# A nanobody against a bacterial cytochrome c domain-containing protein

Our target is a bacterial cytochrome c domain-containing protein.

Here is its sequence: MATAWKVGSDIDAWCTRCKMSLGHTILAMVGGRPVRVRCNTCHGEHNYRGPAGADPRKGSWEPREVRERREAKPSVTSWEALLAGKDLSRARKYSAKETYAAEEVIQHPSFGIGLVQEVRGDKIQVAFKADVKTLVHGK

And here is the starting nanobody, numbered sequentially along the chain: EVQLVESGGGLVQTGDSLRLSCAASGSIFNRNTMAWFRQAPGKQRELVARVATSGVTGYADFAKVRFTISRDTAKQTVYLQMSSLRPEDTAVYYCAVIRGLRFYWGQGTQVTVSS

Computed backbone of the complex, before any changes:
């Protein structure tokens, strides 16, 4: 755990009065866990409940299964989201001789428009609409 | 497994600022693009900002001026600084790991901006 909670600390919690997850101030701790909080919005005091319906009995309410619960529901939307804010007319034509950086948009003759996500030495990881490809660069 | 812990949401007024935080494990933080997305009622979840492992950032058009994503390597935390908030920014904000074409989400933190 990167942070320790104490009385007076801010924590996201479910507000039972506002019926939503909001920032709260910890009012009381038991055994190193928050038990009472005050909503920073409505100022109501209530028992600590984790944000967004998290089960308090799972202890620290660590999102262990986050990746599994919210994976890829909108796969087509995921592609469109990856290109948000990019000017596709400025895409560079892919060449193994060129050097690329993360966040660059390239035009590949076979795979179409791609977004460079990672650079690892002489390789780049590029997300294309259909899949992710590892390509050579800087040759 | 991916572990993402979001915080910092709230009810604020138009024009206010708010900083969201997302703590991630070191291997997740160091190996993957980290991002913030948001989802307003009745709308699709949309990218707000992302930061690659190299530190390079990307923003959706609506966020380029008013929002800043940043990272703190010592704390293994990604932040979203939001300023000049508008009612249209009301949404659940999600921390995410982007791995290729797949998205892995935190629990979300509610931001509500009143007029």
């Amino acid at each position: 755990m990167a942070t320790a909670w104490k009385v007076g600390s801010d924590i996201d919690a479910w507000c039972t009065r506002c019926k939503m997850s909001l920032g709260h101030t910890i009012l009381a701790m038991v055994g190193g866990r928050p038990v009472r909080v005050r909503c920073n919005t409505c100022h109501g005091e209530h028992n600590y409940r984790g944000p967004a319906g998290a089960d308090p009995r799972k202890g620290s309410w660590e999102p262990r299964e986050v990746r599994e619960r919210r994976e890829a529901k909108p796969s087509v939307t995921s592609w469109e989201a990856l290109l948000a804010g990019k000017d596709l007319s400025r895409a560079r034509k892919y060449s193994a001789k060129e050097t690329y950086a993360a966040e660059e948009v390239i035009q590949h003759p076979s795979f179409g428009i791609g977004l460079v996500q990672e650079v690892r030495g002489d390789k780049i990881q590029v997300a294309f609409k259909a899949d992710v490809k590892t390509l050579v660069h800087g040759k | 497994e991916v572990q993402l812990v979001e915080s910092g949401g709230g009810l604020v007024q138009t024009g206010d600022s708010l900083r969201l935080s997302c703590a991630a494990s070191g291997s997740i933080f160091n190996r993957n693009t980290m991002a913030w997305f948001r989802q307003a009622p009745g709308k699709q979840r949309e990218l707000v900002a992302r930061v690659a492992t190299s530190g390079v950032t990307g923003y959706a058009d609506f966020a380029k001026v008013r929002f800043t994503i940043s990272r703190d390597t010592a704390k293994q935390t990604v932040y979203l600084q939001m300023s000049s908030l508008r009612p249209e920014d009301t949404a659940v904000y999600y921390c995410a790991v982007i791995r290729g074409l797949r998205f892995y989400w935190g629990q979300g933190t509610q931001v509500t901006v009143s007029s």

Every structure and binding outcome you'll meet is a computed prediction, and none has been measured.

## The CDR2 strand and the base of CDR3

We begin with T57D, and what it does, basically, is leave predicted binding as it was. The binder's T57, in CDR2, only grazes the target's E103, and aspartate does the same. You might expect two acids to repel, but they seem too loosely associated for that to matter. The starting design remains the current lead.

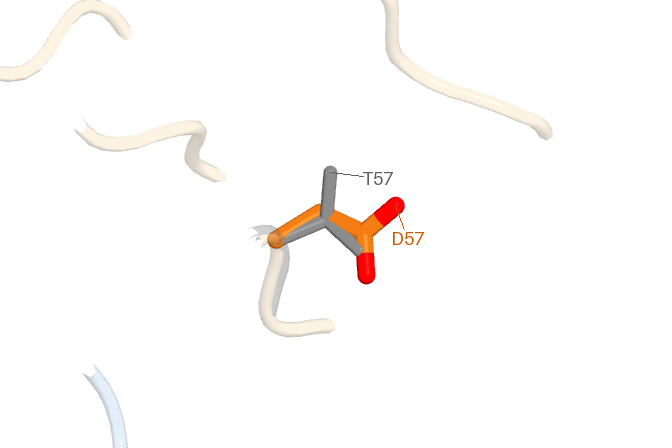
T57D, with no target residue near enough to draw; in these close-ups the old side chain is gray, the new one orange and target residues blue. Dashes in these pictures mark polar contacts in a single prediction; a bond that most other predictions lack is treated as absent in the text.

Next door is G58A. Set against the current lead, this variant is predicted to be a stronger binder. Glycine hardly reaches the target's E103, while alanine rests against it. The added methyl group probably fills a little space, and alanine may also steady the backbone. We carry G58A forward.

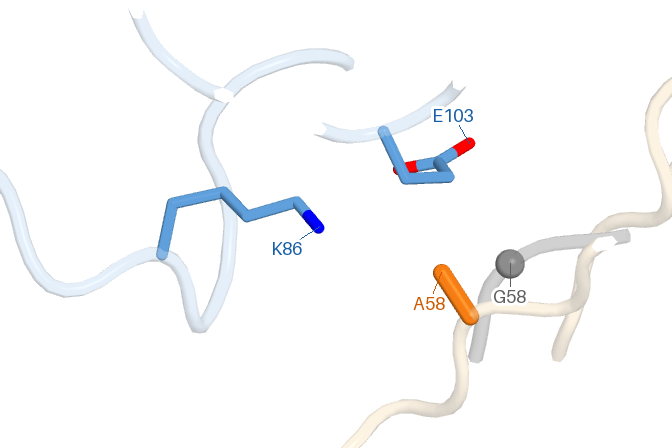
G58A, with target residues K86 and E103.

Now over to CDR3 for F103A. By the model's reckoning, this variant is a weaker binder than the current lead. The binder's F103 lays its ring against S78, A81 and L82 on a target helix. Alanine loses those contacts and makes a backbone hydrogen bond with target S75 instead. The binder resettles, bringing its V2 and L4 against target A72, but its F37 leaves target A81 and its R50 stops leaning on target L82. Apparently the new contacts cannot replace the hydrophobic ones, so phenylalanine stays.

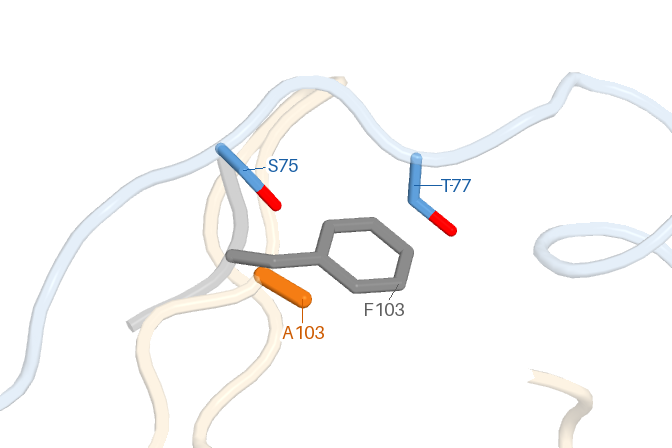
F103A, with target residues S75 and T77.

Back in CDR2, what Y59K does is boost predicted binding. Neither tyrosine nor lysine holds a lasting contact with the target here. The binder sits a little differently, but the contacts don't explain the gain. The current lead becomes G58A+Y59K.

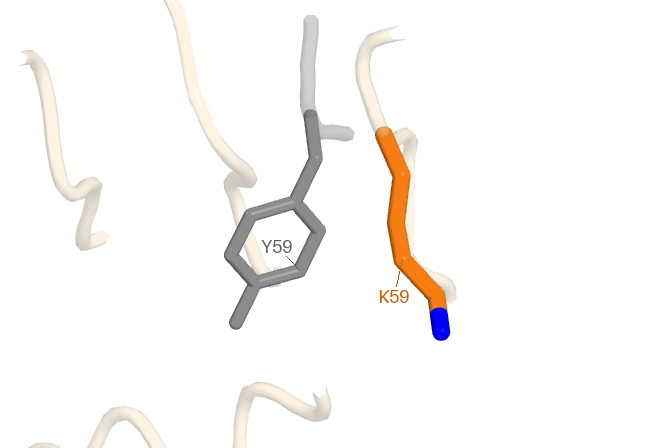
Y59K, with no target residue near enough to draw.

## CDR1 and the CDR2 turn

The S54R variant, set against the current lead, is expected to bind equally well. The binder's S54 brushes target A102 and E118. Arginine reaches farther, lying against target V119 and hydrogen bonding to its backbone. Perhaps the cost of ordering such a long, flexible side chain cancels the benefit. We keep the serine.

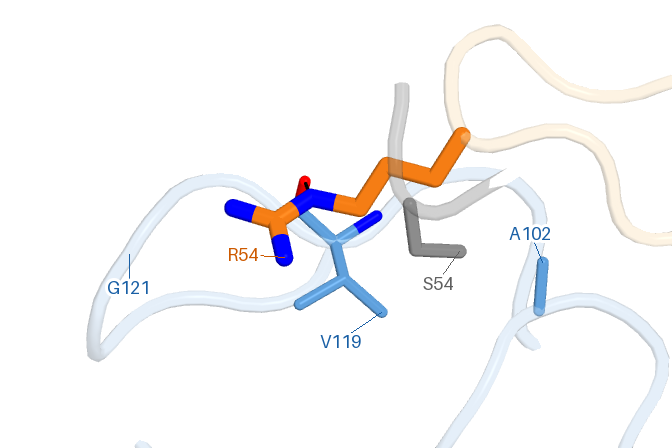
S54R, with target residues A102, V119 and G121.

Then comes T33P, in CDR1. The model makes this variant a far weaker binder than the current lead. The binder's T33 hydrogen bonds to target E118 through both its backbone and its side chain. Proline still touches E118, but it has neither a backbone NH nor a hydroxyl to donate. Losing those bonds probably hurts, and the rigid ring may also distort the binder's backbone. Threonine stays.

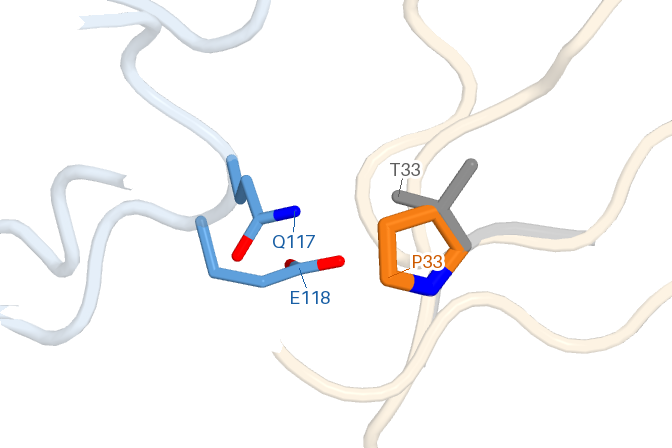
T33P, with target residues Q117 and E118.

What T53N does, in CDR2, is reduce predicted binding. The binder's T53 also engages target E118, nestling against it and hydrogen bonding through backbone and side chain. With asparagine, this position keeps no dependable contact, and the nanobody docks in a different arrangement. Both residues are polar, so threonine's compact, branched shape may be what suits this spot. The current lead is unchanged.

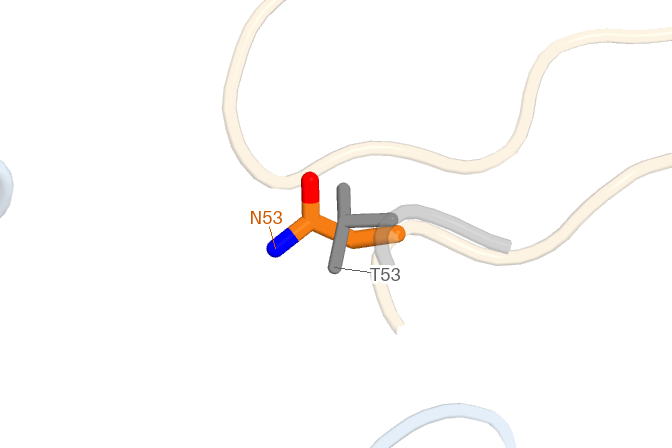
T53N, with no target residue near enough to draw.

## CDR3 and CDR2 around target Q117

The I98L variant, compared with the current lead, is predicted to bind more weakly. The binder's I98, in CDR3, sits against target L82. Leucine keeps that contact and adds target Q117. Nearby, the binder's L101 picks up target A127, while its F103 comes away from target A81. Moving the branch point of one side chain seems to disturb how its neighbours fit the helix. We keep isoleucine.

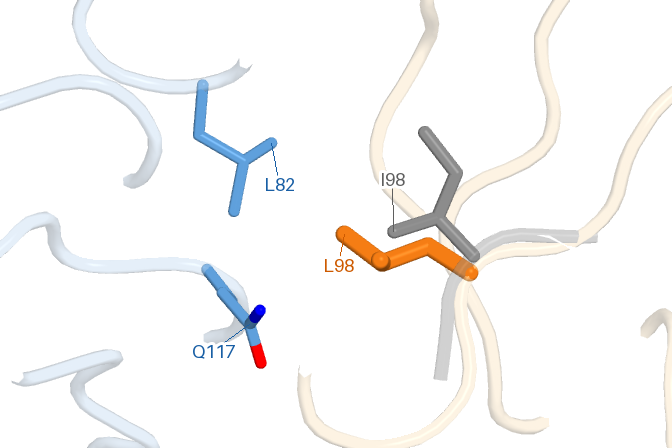
I98L, with target residues L82 and Q117.

We return to the binder's position 54 with S54N. By the model's estimate, this variant is a weaker binder than the current lead. Serine lightly touches target A102 and E118, and asparagine grazes only A102. The larger changes lie elsewhere: the binder's T33 loses its hydrogen bonds to target E118, and its R31 loses a backbone hydrogen bond to target R120. Its framework residue L47 gains contact with target A84. Size alone is an unlikely cause, since arginine is tolerated here. Asparagine may loosen this edge with too little in return, and we leave it behind.

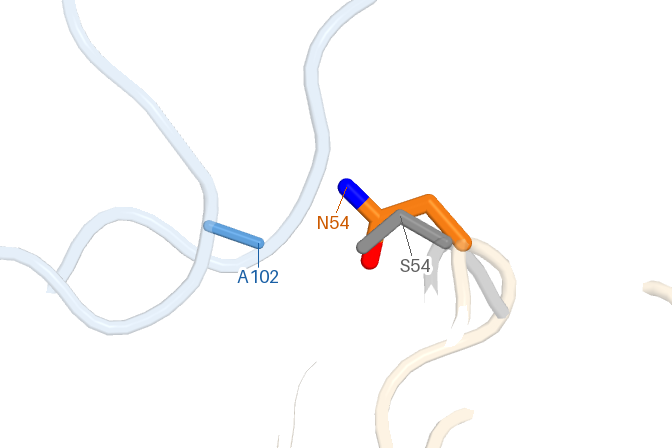
S54N, with target residue A102.

What A52L does, also in CDR2, is strengthen predicted binding. Alanine only skims target A102, Q117 and E118, whereas leucine settles against target E103, presumably along the nonpolar part of its side chain. In the framework, the binder's L47 meets target A84 and its K64 hydrogen bonds to the backbone of target G85.

Notice that the binder's R31 and T33 lose the same hydrogen bonds as with S54N. So those bonds can be traded away, and the difference here may be the added grip on target E103 and G85. The current lead becomes A52L+G58A+Y59K.

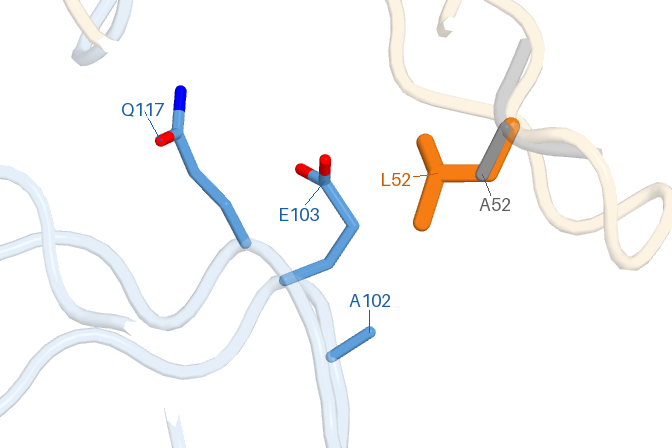
A52L, with target residues A102, E103 and Q117.

## The CDR3 loop and the target helix

The R102Y variant, set against the current lead, is predicted to be a much weaker binder. Neither the binder's R102 nor the tyrosine replacing it makes a consistent contact with the target, so the contacts don't account for the drop. This residue lies between the binder's L101 and F103, and it might influence how they are presented. Arginine stays.

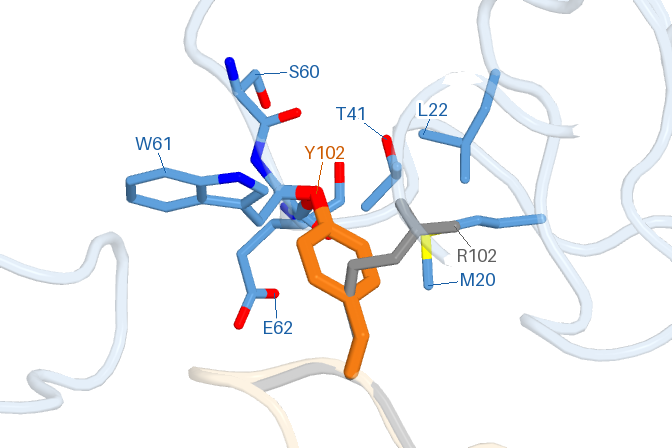
R102Y, with target residues M20, L22, T41, S60, W61 and E62.

Next is F103Y, which by the model's reckoning binds far more weakly than the current lead. We've added only a hydroxyl. Tyrosine stays against target S78 and hydrogen bonds to its backbone, but it gives up phenylalanine's contacts with target A81 and L82. Farther away, the binder's R50 loses its salt bridge to target E103, though it also escapes the like charge of target K86. The binder's K64 lets go of target G85, and its S54 gains a hydrogen bond to target E103. Satisfying the hydroxyl may pull the ring off its hydrophobic seat and move the rest of the binder with it. We keep phenylalanine.

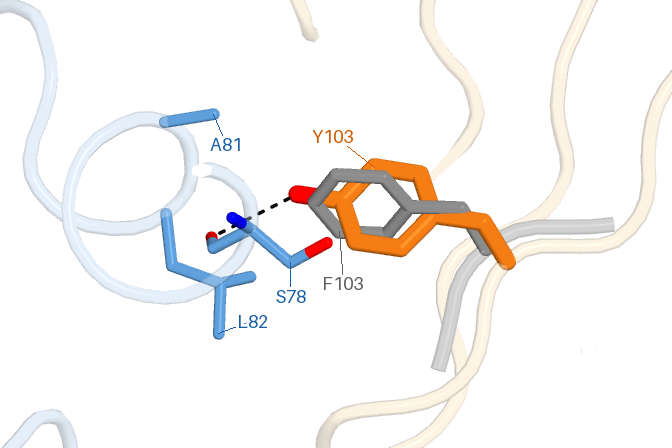
F103Y, with target residues S78, A81 and L82.

What L101I does is sharply reduce predicted binding. The binder's L101 fits against target W79 and D131, and its backbone hydrogen bonds to target S78. Isoleucine keeps D131 and picks up target L82 and A127, but loses both W79 and the hydrogen bond. The binder's A58 regains close contact with target E103, while its K64 loses target G85. As at position 98, swapping isomers is costly; here, branching next to the backbone may keep the loop from seating properly. Leucine stays.

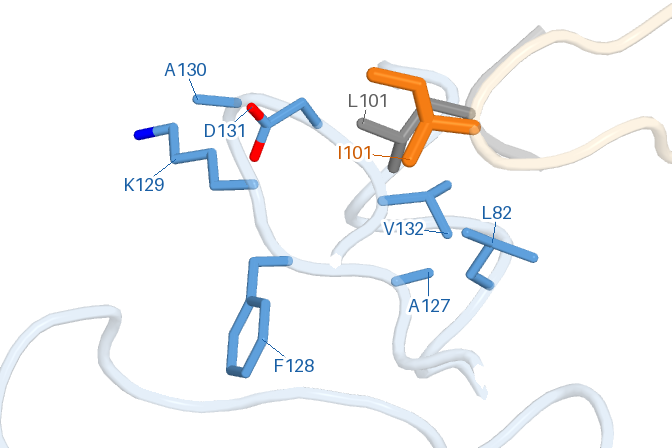
L101I, with target residues L82, A127, D131 and their neighbours.

The F103L variant, set against the current lead, is expected to be a far weaker binder. Leucine still reaches target L82 and adds target T77, but it misses S78 and A81 on the helix. The binder's R50 no longer rests on target L82, and its K64 loses the bond to target G85. Taken with alanine and tyrosine, this suggests the site prefers a flat, wholly nonpolar ring. The current lead holds.

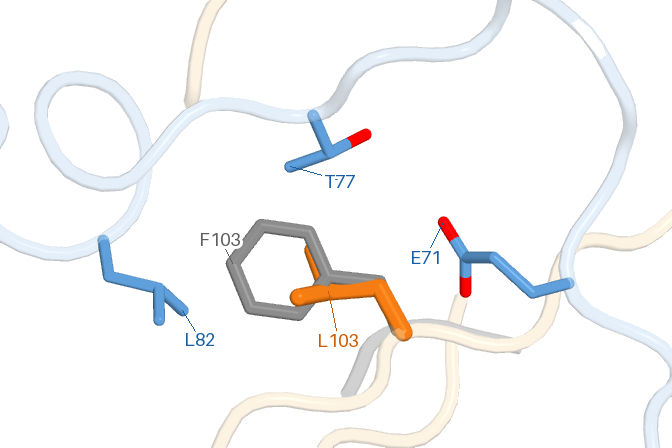
F103L, with target residues E71, T77 and L82.

Now R102G, which the model rates a weaker binder than the current lead. Arginine has no persistent target partner, and glycine only brushes target S78. Yet the interface rearranges. The binder's F37 moves from target A81 to P74 and V76, its L47 leaves target A84, and its T33 takes over from R50 against target L82. Since tyrosine also fares poorly here, arginine may support the loop's shape or charge balance, though no direct contact shows this. We keep it.

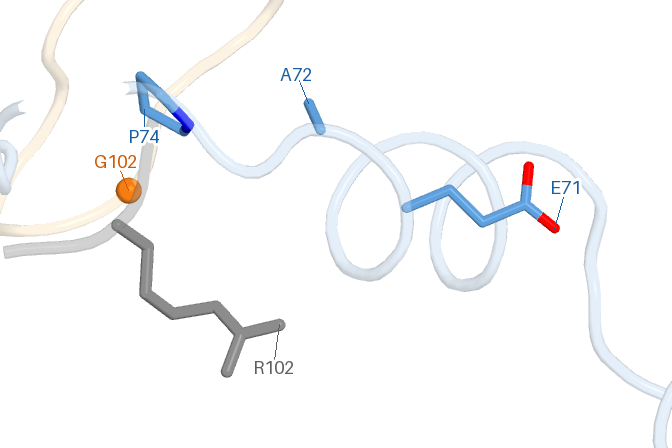
R102G, with target residues E71, A72 and P74.

## The whole interface

The best design is A52L+G58A+Y59K. It is predicted to bind far better than the starting nanobody, and its interface is modelled with confidence.

Here is its sequence: EVQLVESGGGLVQTGDSLRLSCAASGSIFNRNTMAWFRQAPGKQRELVARVLTSGVTAKADFAKVRFTISRDTAKQTVYLQMSSLRPEDTAVYYCAVIRGLRFYWGQGTQVTVSS

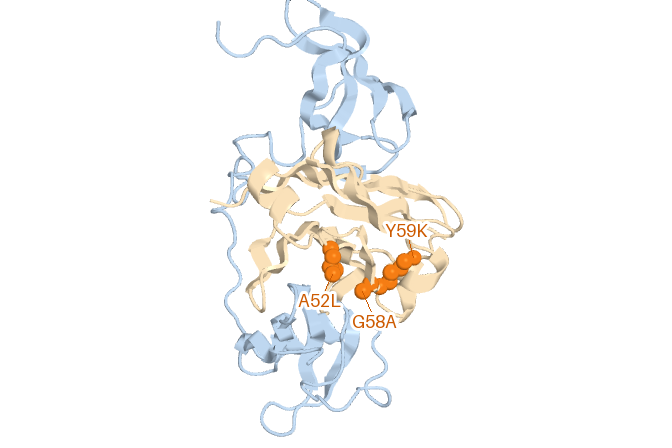
The final complex, with the target pale blue, the binder pale orange and the side chains that differ from the start as orange spheres.

So what does this target want? The predictions favor precisely shaped hydrophobic side chains against its helix. That means the binder's F103 across target S78, A81 and L82, its I98 against target L82, and its L101 against target W79 and D131. Backbone hydrogen bonds from the binder's L101 to target S78 and from its G100 to target Q117 accompany that fit. In the framework, F37 and L47 cover target A81 and A84, and K64 bonds to the backbone of target G85.

Around target E103, the predictions favor a little more nonpolar bulk, with leucine at binder position 52 and alanine at 58, although the alanine's close contact does not persist in the final model. The binder's R50 supplies a positive partner for target E103 and also holds target L82. Lysine at binder position 59 and arginine at 102 are preferred for reasons the contacts leave open.

On the binder, the predictions argue against proline at 33, asparagine at 53 or 54, and tyrosine or glycine at 102. They also argue against changes in CDR3 that look conservative: exchanging leucine and isoleucine at 98 or 101, or replacing the phenylalanine at 103, even with tyrosine or leucine.